# A minibinder against Gamasina lysozyme

## The starting design

The starting design was an 82-residue, three-helix minibinder modelled against a lysozyme from Gamasina, a group of mites. All structures and outcomes here came from calculation, so every change in binding is a prediction and none was measured.

Target sequence: MFRRHFENRASALLRFLCLVLDILPSSSRIVDRCEVARTIRNHSTIKEAWNIKQLVCIADQVSKFNTSAEVTRLNSQRSVGIYQIPSRFYCRDQLPAEGQAGLCHKLCGSYLDDNIVDDVRCAAIAYKRAGFRFWKVWYHQCYLNKEINSYIEGCDMN

Starting binder sequence: MSYEEIRKRYKKAKKKTEEIYEASGGEVKLKVYFKNMKLNVKAVNLEMALDKRIKADPNDEKSKALLKEVKRLIAFLSELLD

Predicted starting complex, target first:
Amino acid sequence: MFRRHFENRASALLRFLCLVLDILPSSSRIVDRCEVARTIRNHSTIKEAWNIKQLVCIADQVSKFNTSAEVTRLNSQRSVGIYQIPSRFYCRDQLPAEGQAGLCHKLCGSYLDDNIVDDVRCAAIAYKRAGFRFWKVWYHQCYLNKEINSYIEGCDMN
Amino acid sequence: MSYEEIRKRYKKAKKKTEEIYEASGGEVKLKVYFKNMKLNVKAVNLEMALDKRIKADPNDEKSKALLKEVKRLIAFLSELLD
């Protein structure tokens, strides 16, 4: 009786701890700058070091590399993920009945998980349309940044 | 780029920004969004050109004054793109 009751309570506590750990924001992480750089090189057409440095700097400046970064904007719009993808025209919160899922072809929730490949691909689409000027931080915080080289220095790009 | 060319491009971009804003009644659809994005790219290019002029001649007071106006246009466009 005592031993069985004690073992059942320990098992329930273990299950409770697992449930609490499962509901913690496990999708939130700070991505390493070198992982961002490798992902750009390996999962986009952007191969030149100067361009990669700018994009790594942009991710730092808009999100601090936080994969779950989210900012509420006007009209219930939001900016999500390490590149702060705006929900208006690049991603959607829901798939419209007759429309596209946005220019990046993903729901905005796809940019809030631990996987940054989709974030990088969508950032490359935004870059193709508007260049680095898509991100308002770029000119003053990245282009004029005297320490820009530090963003990819020492990175294994393979 | 000369000051006069920058000033001409600024006046054109500002006028176009105001025309699009008034015509849309403040409503931003996909077509208007990309028009504003193109204007933002142009405005940032003018900011960069003015910074170059001021770096080459720190006493270029007319470029400094125009830079303030270009920065106001950029701020307005940034709000429209939010």

The binder lay against the target mainly along its helix 2. At one end, binder Leu30 and Tyr33 met the aromatic target loop patch of Phe89 and Tyr90. Binder Phe34 and Met37 covered target Leu103, Arg129, Ala130 and Phe134, while binder Val41, Val44 and Asn45 surrounded target Arg133. At the far end, binder Glu47, Met48 and Asp51 reached target Trp138, Tyr139, His140 and Tyr143. The binder's last residue, Asp82, contacted target Arg73 and Arg88.

Each variant carried one binder mutation, made on the running best and compared with it.

## Helix 3 and the aromatic patch

The mutation p.Leu81Phe, near the end of helix 3, made predicted binding much weaker. The leucine had no persistent contact with the target, yet with phenylalanine the binder could not be placed reliably. The contacts did not explain this, although a bulkier ring may have disturbed the binder's own packing.

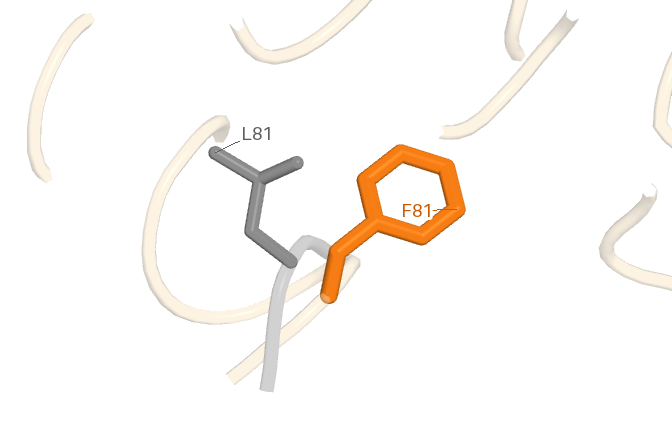
Close-up of p.Leu81Phe, with the old side chain gray and the new one orange; target residues, blue in these views, are too distant to be drawn here. Only one of the repeated predictions is pictured each time, with dashes for its possible hydrogen bonds; the description keeps to bonds found in a majority of the models.

In helix 2, p.Tyr33Phe was strongly disfavored by the calculation. The tyrosine had rested against target Phe89 and Tyr90, and the variant gave no trustworthy binding arrangement. Only the hydroxyl had been removed, suggesting that an aromatic ring alone was not enough.

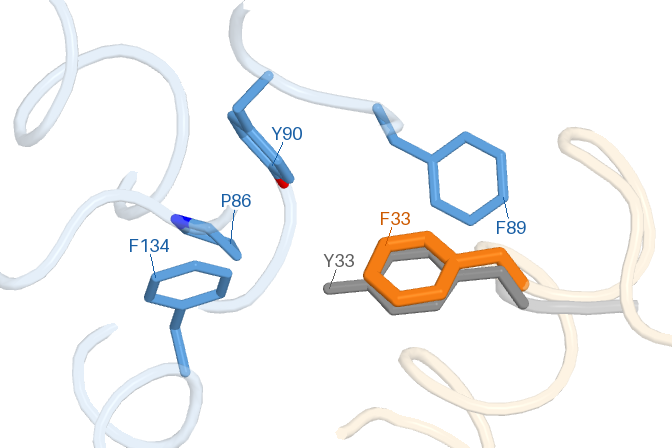
The p.Tyr33Phe site with target Pro86, Phe89, Tyr90 and Phe134.

## Around target Arg133

With p.Asn45Asp in helix 2, predicted binding was stronger. A hydrogen bond to target Arg133 became a salt bridge, and binder Val41 gained contact with target Ala130. Aspartate has nearly the shape of asparagine, so it probably added a complementary charge without upsetting the fit. This variant became the running best.

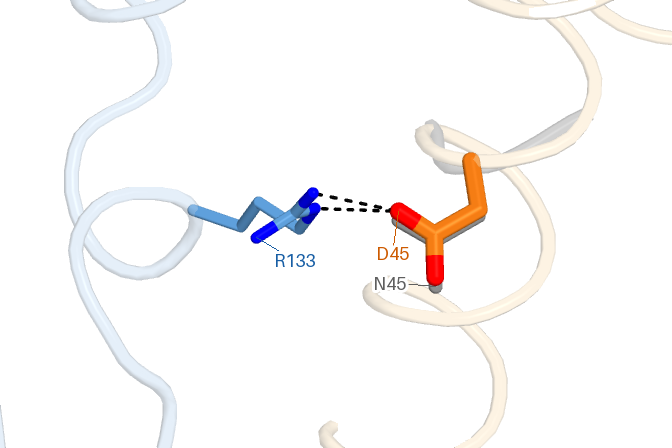
The p.Asn45Asp site beside target Arg133.

One helical turn away, p.Val41Leu was computed to be highly unfavorable. Leucine touched target Ala130 and Arg133 just as valine had, but binder Met48 lost target Trp138, and a hydrogen bond between binder Ser78 and target Lys136 disappeared. The larger side chain may have levered the two surfaces apart.

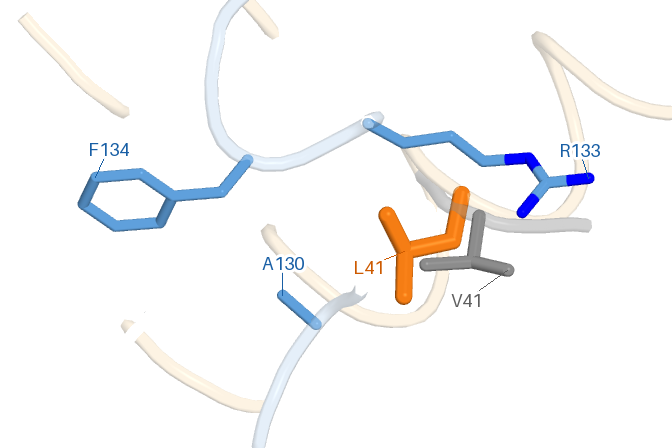
The p.Val41Leu site with target Ala130, Arg133 and Phe134.

## The binder's loop and helix 2

Predicted binding was weaker with p.Lys29Thr, in the loop before helix 2. Both residues only grazed target Phe89. Binder Asp82 regained a salt bridge to target Arg73 that the starting design had made, while binder Ser78 lost its bond to target Lys136. These distant changes offered no clear explanation.

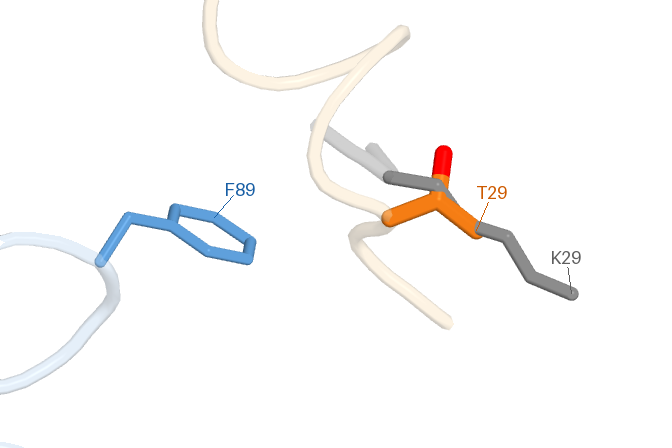
The p.Lys29Thr site near target Phe89.

The calculation heavily disfavored p.Tyr33Met. Where tyrosine had lain against target Phe89 and Tyr90, methionine left the complex without a dependable model. A flexible hydrophobic chain apparently could not stand in for the flat ring and its hydroxyl.

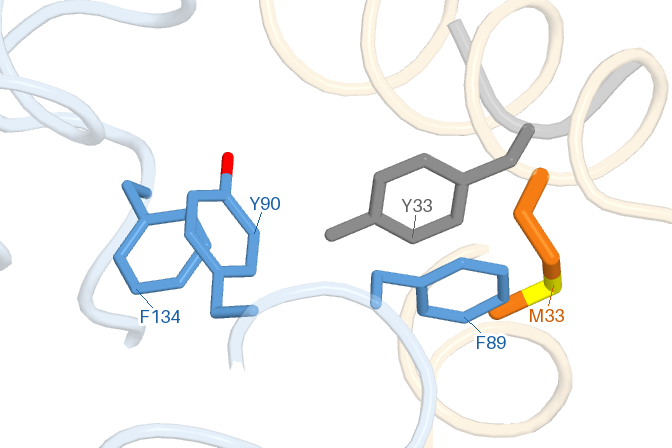
The p.Tyr33Met site with target Phe89, Tyr90 and Phe134.

Lengthening the acid with p.Asp45Glu weakened predicted binding greatly. The salt bridge to target Arg133 dwindled to a glancing contact. Binder Val41, Met48 and Ser78 also lost target Ala130, Trp138 and Lys136, respectively. The charge was unchanged, so the extra methylene probably put the carboxylate in the wrong place.

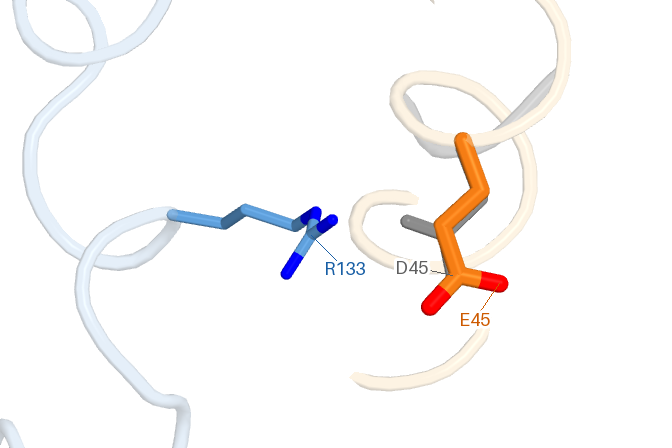
The p.Asp45Glu site beside target Arg133.

In the loop, p.Val28Thr left predicted binding about the same. Valine had leaned on target Arg88 and hydrogen-bonded to it through the backbone. The similarly shaped threonine also touched and bonded to Arg88 and reached target Phe89, but binder Val41 lost target Ala130. The changes may have offset each other, and valine was retained.

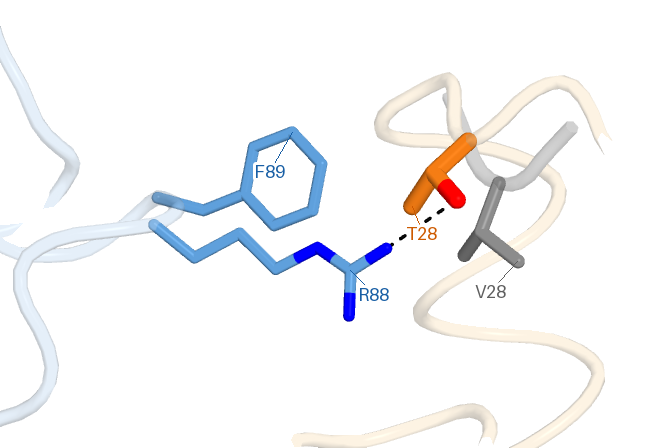
The p.Val28Thr site with target Arg88 and Phe89.

## Along helix 2

The mutation p.Asn36Tyr was favored by the calculation. Neither residue made lasting contact with the target, but nearby binder Tyr33 gained a hydrogen bond to target Tyr90. Any benefit was presumably indirect, perhaps through steadying the helix or positioning Tyr33. The running best now carried Asp45 and Tyr36.

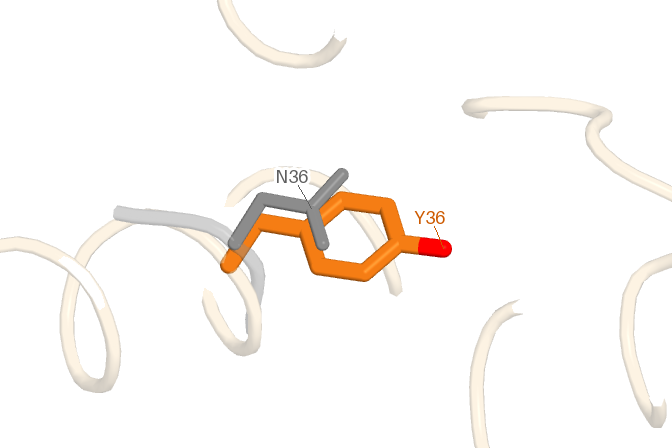
The p.Asn36Tyr site, with no target residue near enough to draw.

Much weaker binding was predicted for p.Tyr33Leu. The tyrosine had been touching target Phe89 and Tyr90 and hydrogen-bonding to the latter, whereas the leucine variant could not be positioned with any certainty. Together with the phenylalanine and methionine results, this suggested that the site needed both ring and hydroxyl.

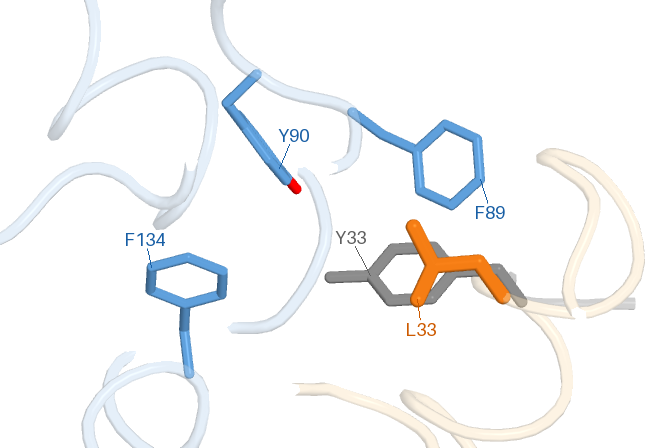
The p.Tyr33Leu site with target Phe89, Tyr90 and Phe134.

At the start of helix 2, p.Leu30Arg was computed to be very unfavorable. Arginine still lay against target Phe89, but its neighbors rearranged. Binder Tyr33 lost both its packing and its hydrogen bond with target Tyr90 and met target Arg88, while binder Phe34 picked up target Phe89 and Tyr90. A long, charged side chain seemed to shift the helix across this hydrophobic patch.

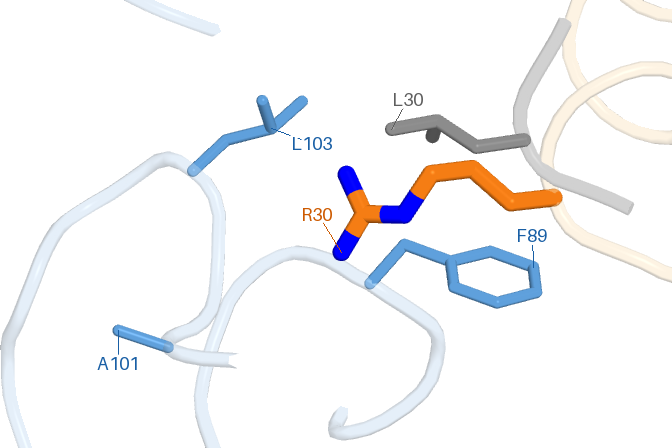
The p.Leu30Arg site with target Phe89, Ala101 and Leu103.

Further along, p.Val44Gln was disfavored by the calculation. Glutamine kept valine's contact with target Arg133, but binder Met48 came away from target Trp138. A compact nonpolar group may sit better against the arginine's side chain than a longer, polar one.

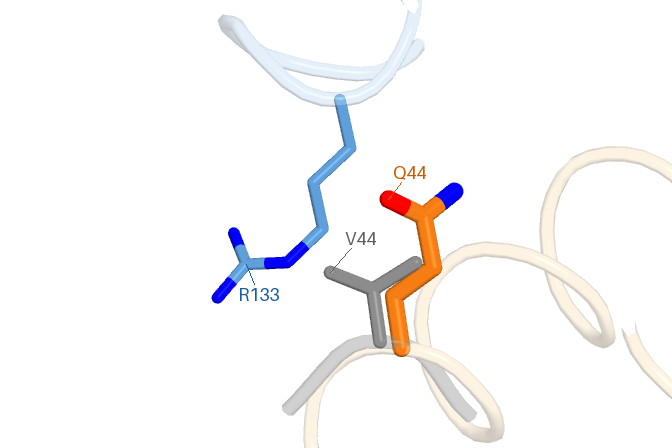
The p.Val44Gln site beside target Arg133.

## Helix 3 and the edges of the interface

In helix 3, p.Phe76Lys gave stronger predicted binding. Neither side chain engaged the target consistently, and the hydrogen bond from binder Tyr33 to target Tyr90 was lost, so the contacts did not account for the gain. Lysine may simply suit this part of the binder's surface better. It joined Asp45 and Tyr36 in the running best.

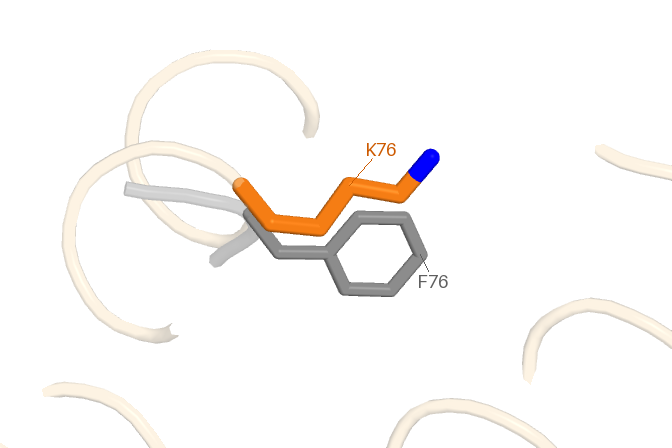
The p.Phe76Lys site, with no target residue near enough to draw.

The loop mutation p.Lys29His was computed to be roughly neutral. Histidine, like lysine, only brushed target Phe89, consistent with a position at the rim of the interface. It was not carried forward.

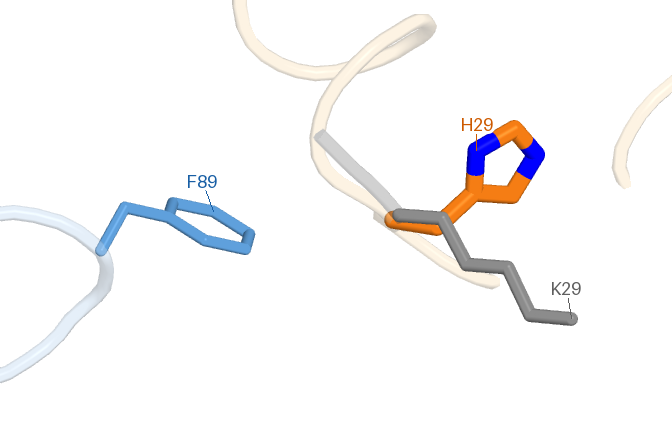
The p.Lys29His site near target Phe89.

Predicted binding fell sharply with p.Leu81Lys. The leucine's faint contact with target Arg88 vanished, and binder Val41, Met48 and Ser78 lost target Ala130, Trp138 and Lys136, respectively. Since phenylalanine had also fared badly here, leucine's size and nonpolar character may both help seat helix 3 within the binder.

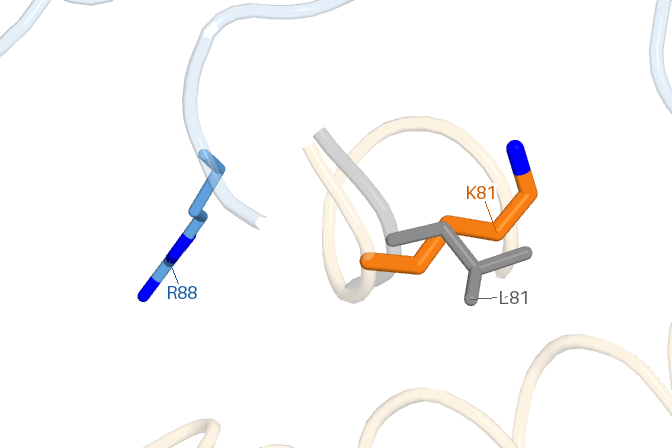
The p.Leu81Lys site near target Arg88.

Tried again, now alongside Tyr36 and Lys76, p.Lys29Thr made little difference to predicted binding. The marginal contact with target Phe89 was unchanged, and lysine stayed. The earlier penalty thus seemed to depend on the surrounding sequence or on variation in the calculation.

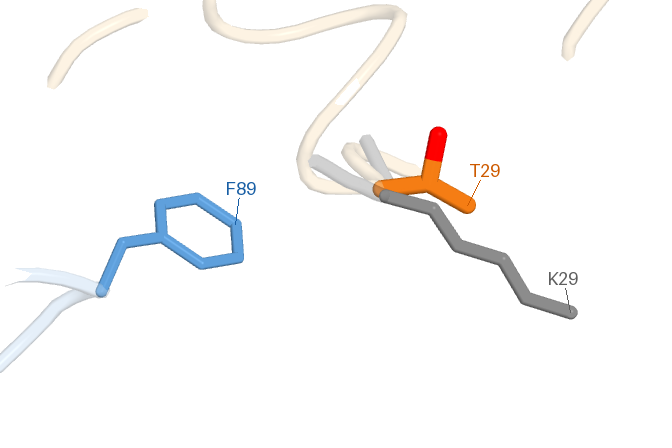
The repeated p.Lys29Thr mutation near target Phe89.

In helix 1, p.Ser24Thr was neither favored nor disfavored by the calculation. Neither residue held a contact with the target, so the added methyl group probably had little to affect. Serine was kept.

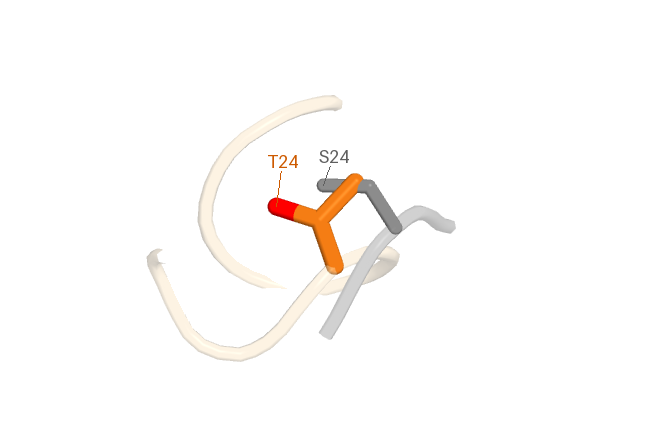
The p.Ser24Thr site, with no target residue near enough to draw.

At the far end of helix 2, p.Asp51Val was computed to be strongly unfavorable. Aspartate had both touched and hydrogen-bonded to target Tyr139, and with valine no reliable complex emerged. Valine's side chain cannot form that bond and is poorly suited to helices, either of which could have contributed.

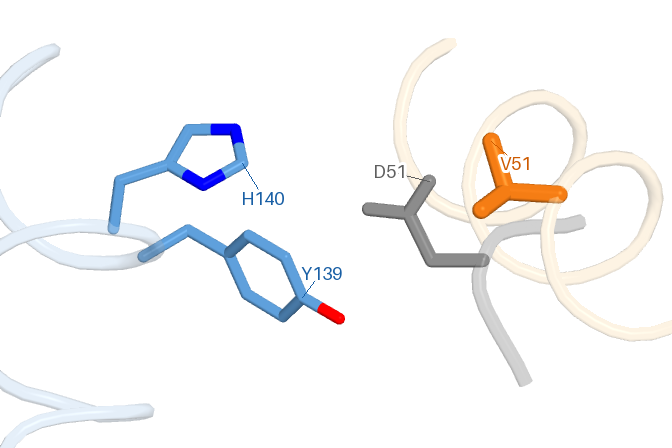
The p.Asp51Val site with target Tyr139 and His140.

## The final design

The best design combined p.Asn45Asp, p.Asn36Tyr and p.Phe76Lys. Its predicted binding was much stronger than that of the starting design, and its interface was modelled with confidence.

Final binder sequence: MSYEEIRKRYKKAKKKTEEIYEASGGEVKLKVYFKYMKLNVKAVDLEMALDKRIKADPNDEKSKALLKEVKRLIAKLSELLD

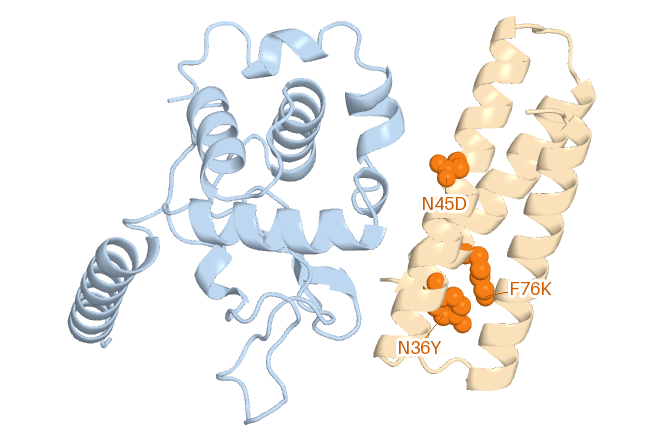
The whole final complex, with the target pale blue, the binder pale orange and the side chains that differ from the start shown as orange spheres.

## What the target wants from a binder

The predictions favored an interface carried by helix 2. Around target Arg133, they preferred a short acid at binder position 45 and compact valines at 41 and 44. At target Phe89 and Tyr90, they preferred nonpolar leucine at binder position 30 and tyrosine at 33, although the latter's hydrogen bond to Tyr90 was not always present. Against target Tyr139, they favored hydrogen-bonding aspartate over valine at binder position 51.

Binder Phe34, Met37 and Met48 supplied hydrophobic packing, while Glu47, Ser78, Leu80 and Asp82 made polar contacts with target His140, Lys136, Arg88 and Arg73, respectively. None of these binder positions was varied, so their preferences remained untested. Away from direct contact, the calculation favored Tyr36, Lys76 and retaining Leu81 in the binder, and it tolerated modest changes at 24, 28 and, less consistently, 29.

The changes to avoid, according to the predictions, were longer side chains around target Arg133, arginine at binder position 30, and replacing binder Tyr33, Asp51 or Leu81. Even apparently conservative swaps could be costly where the fit was close.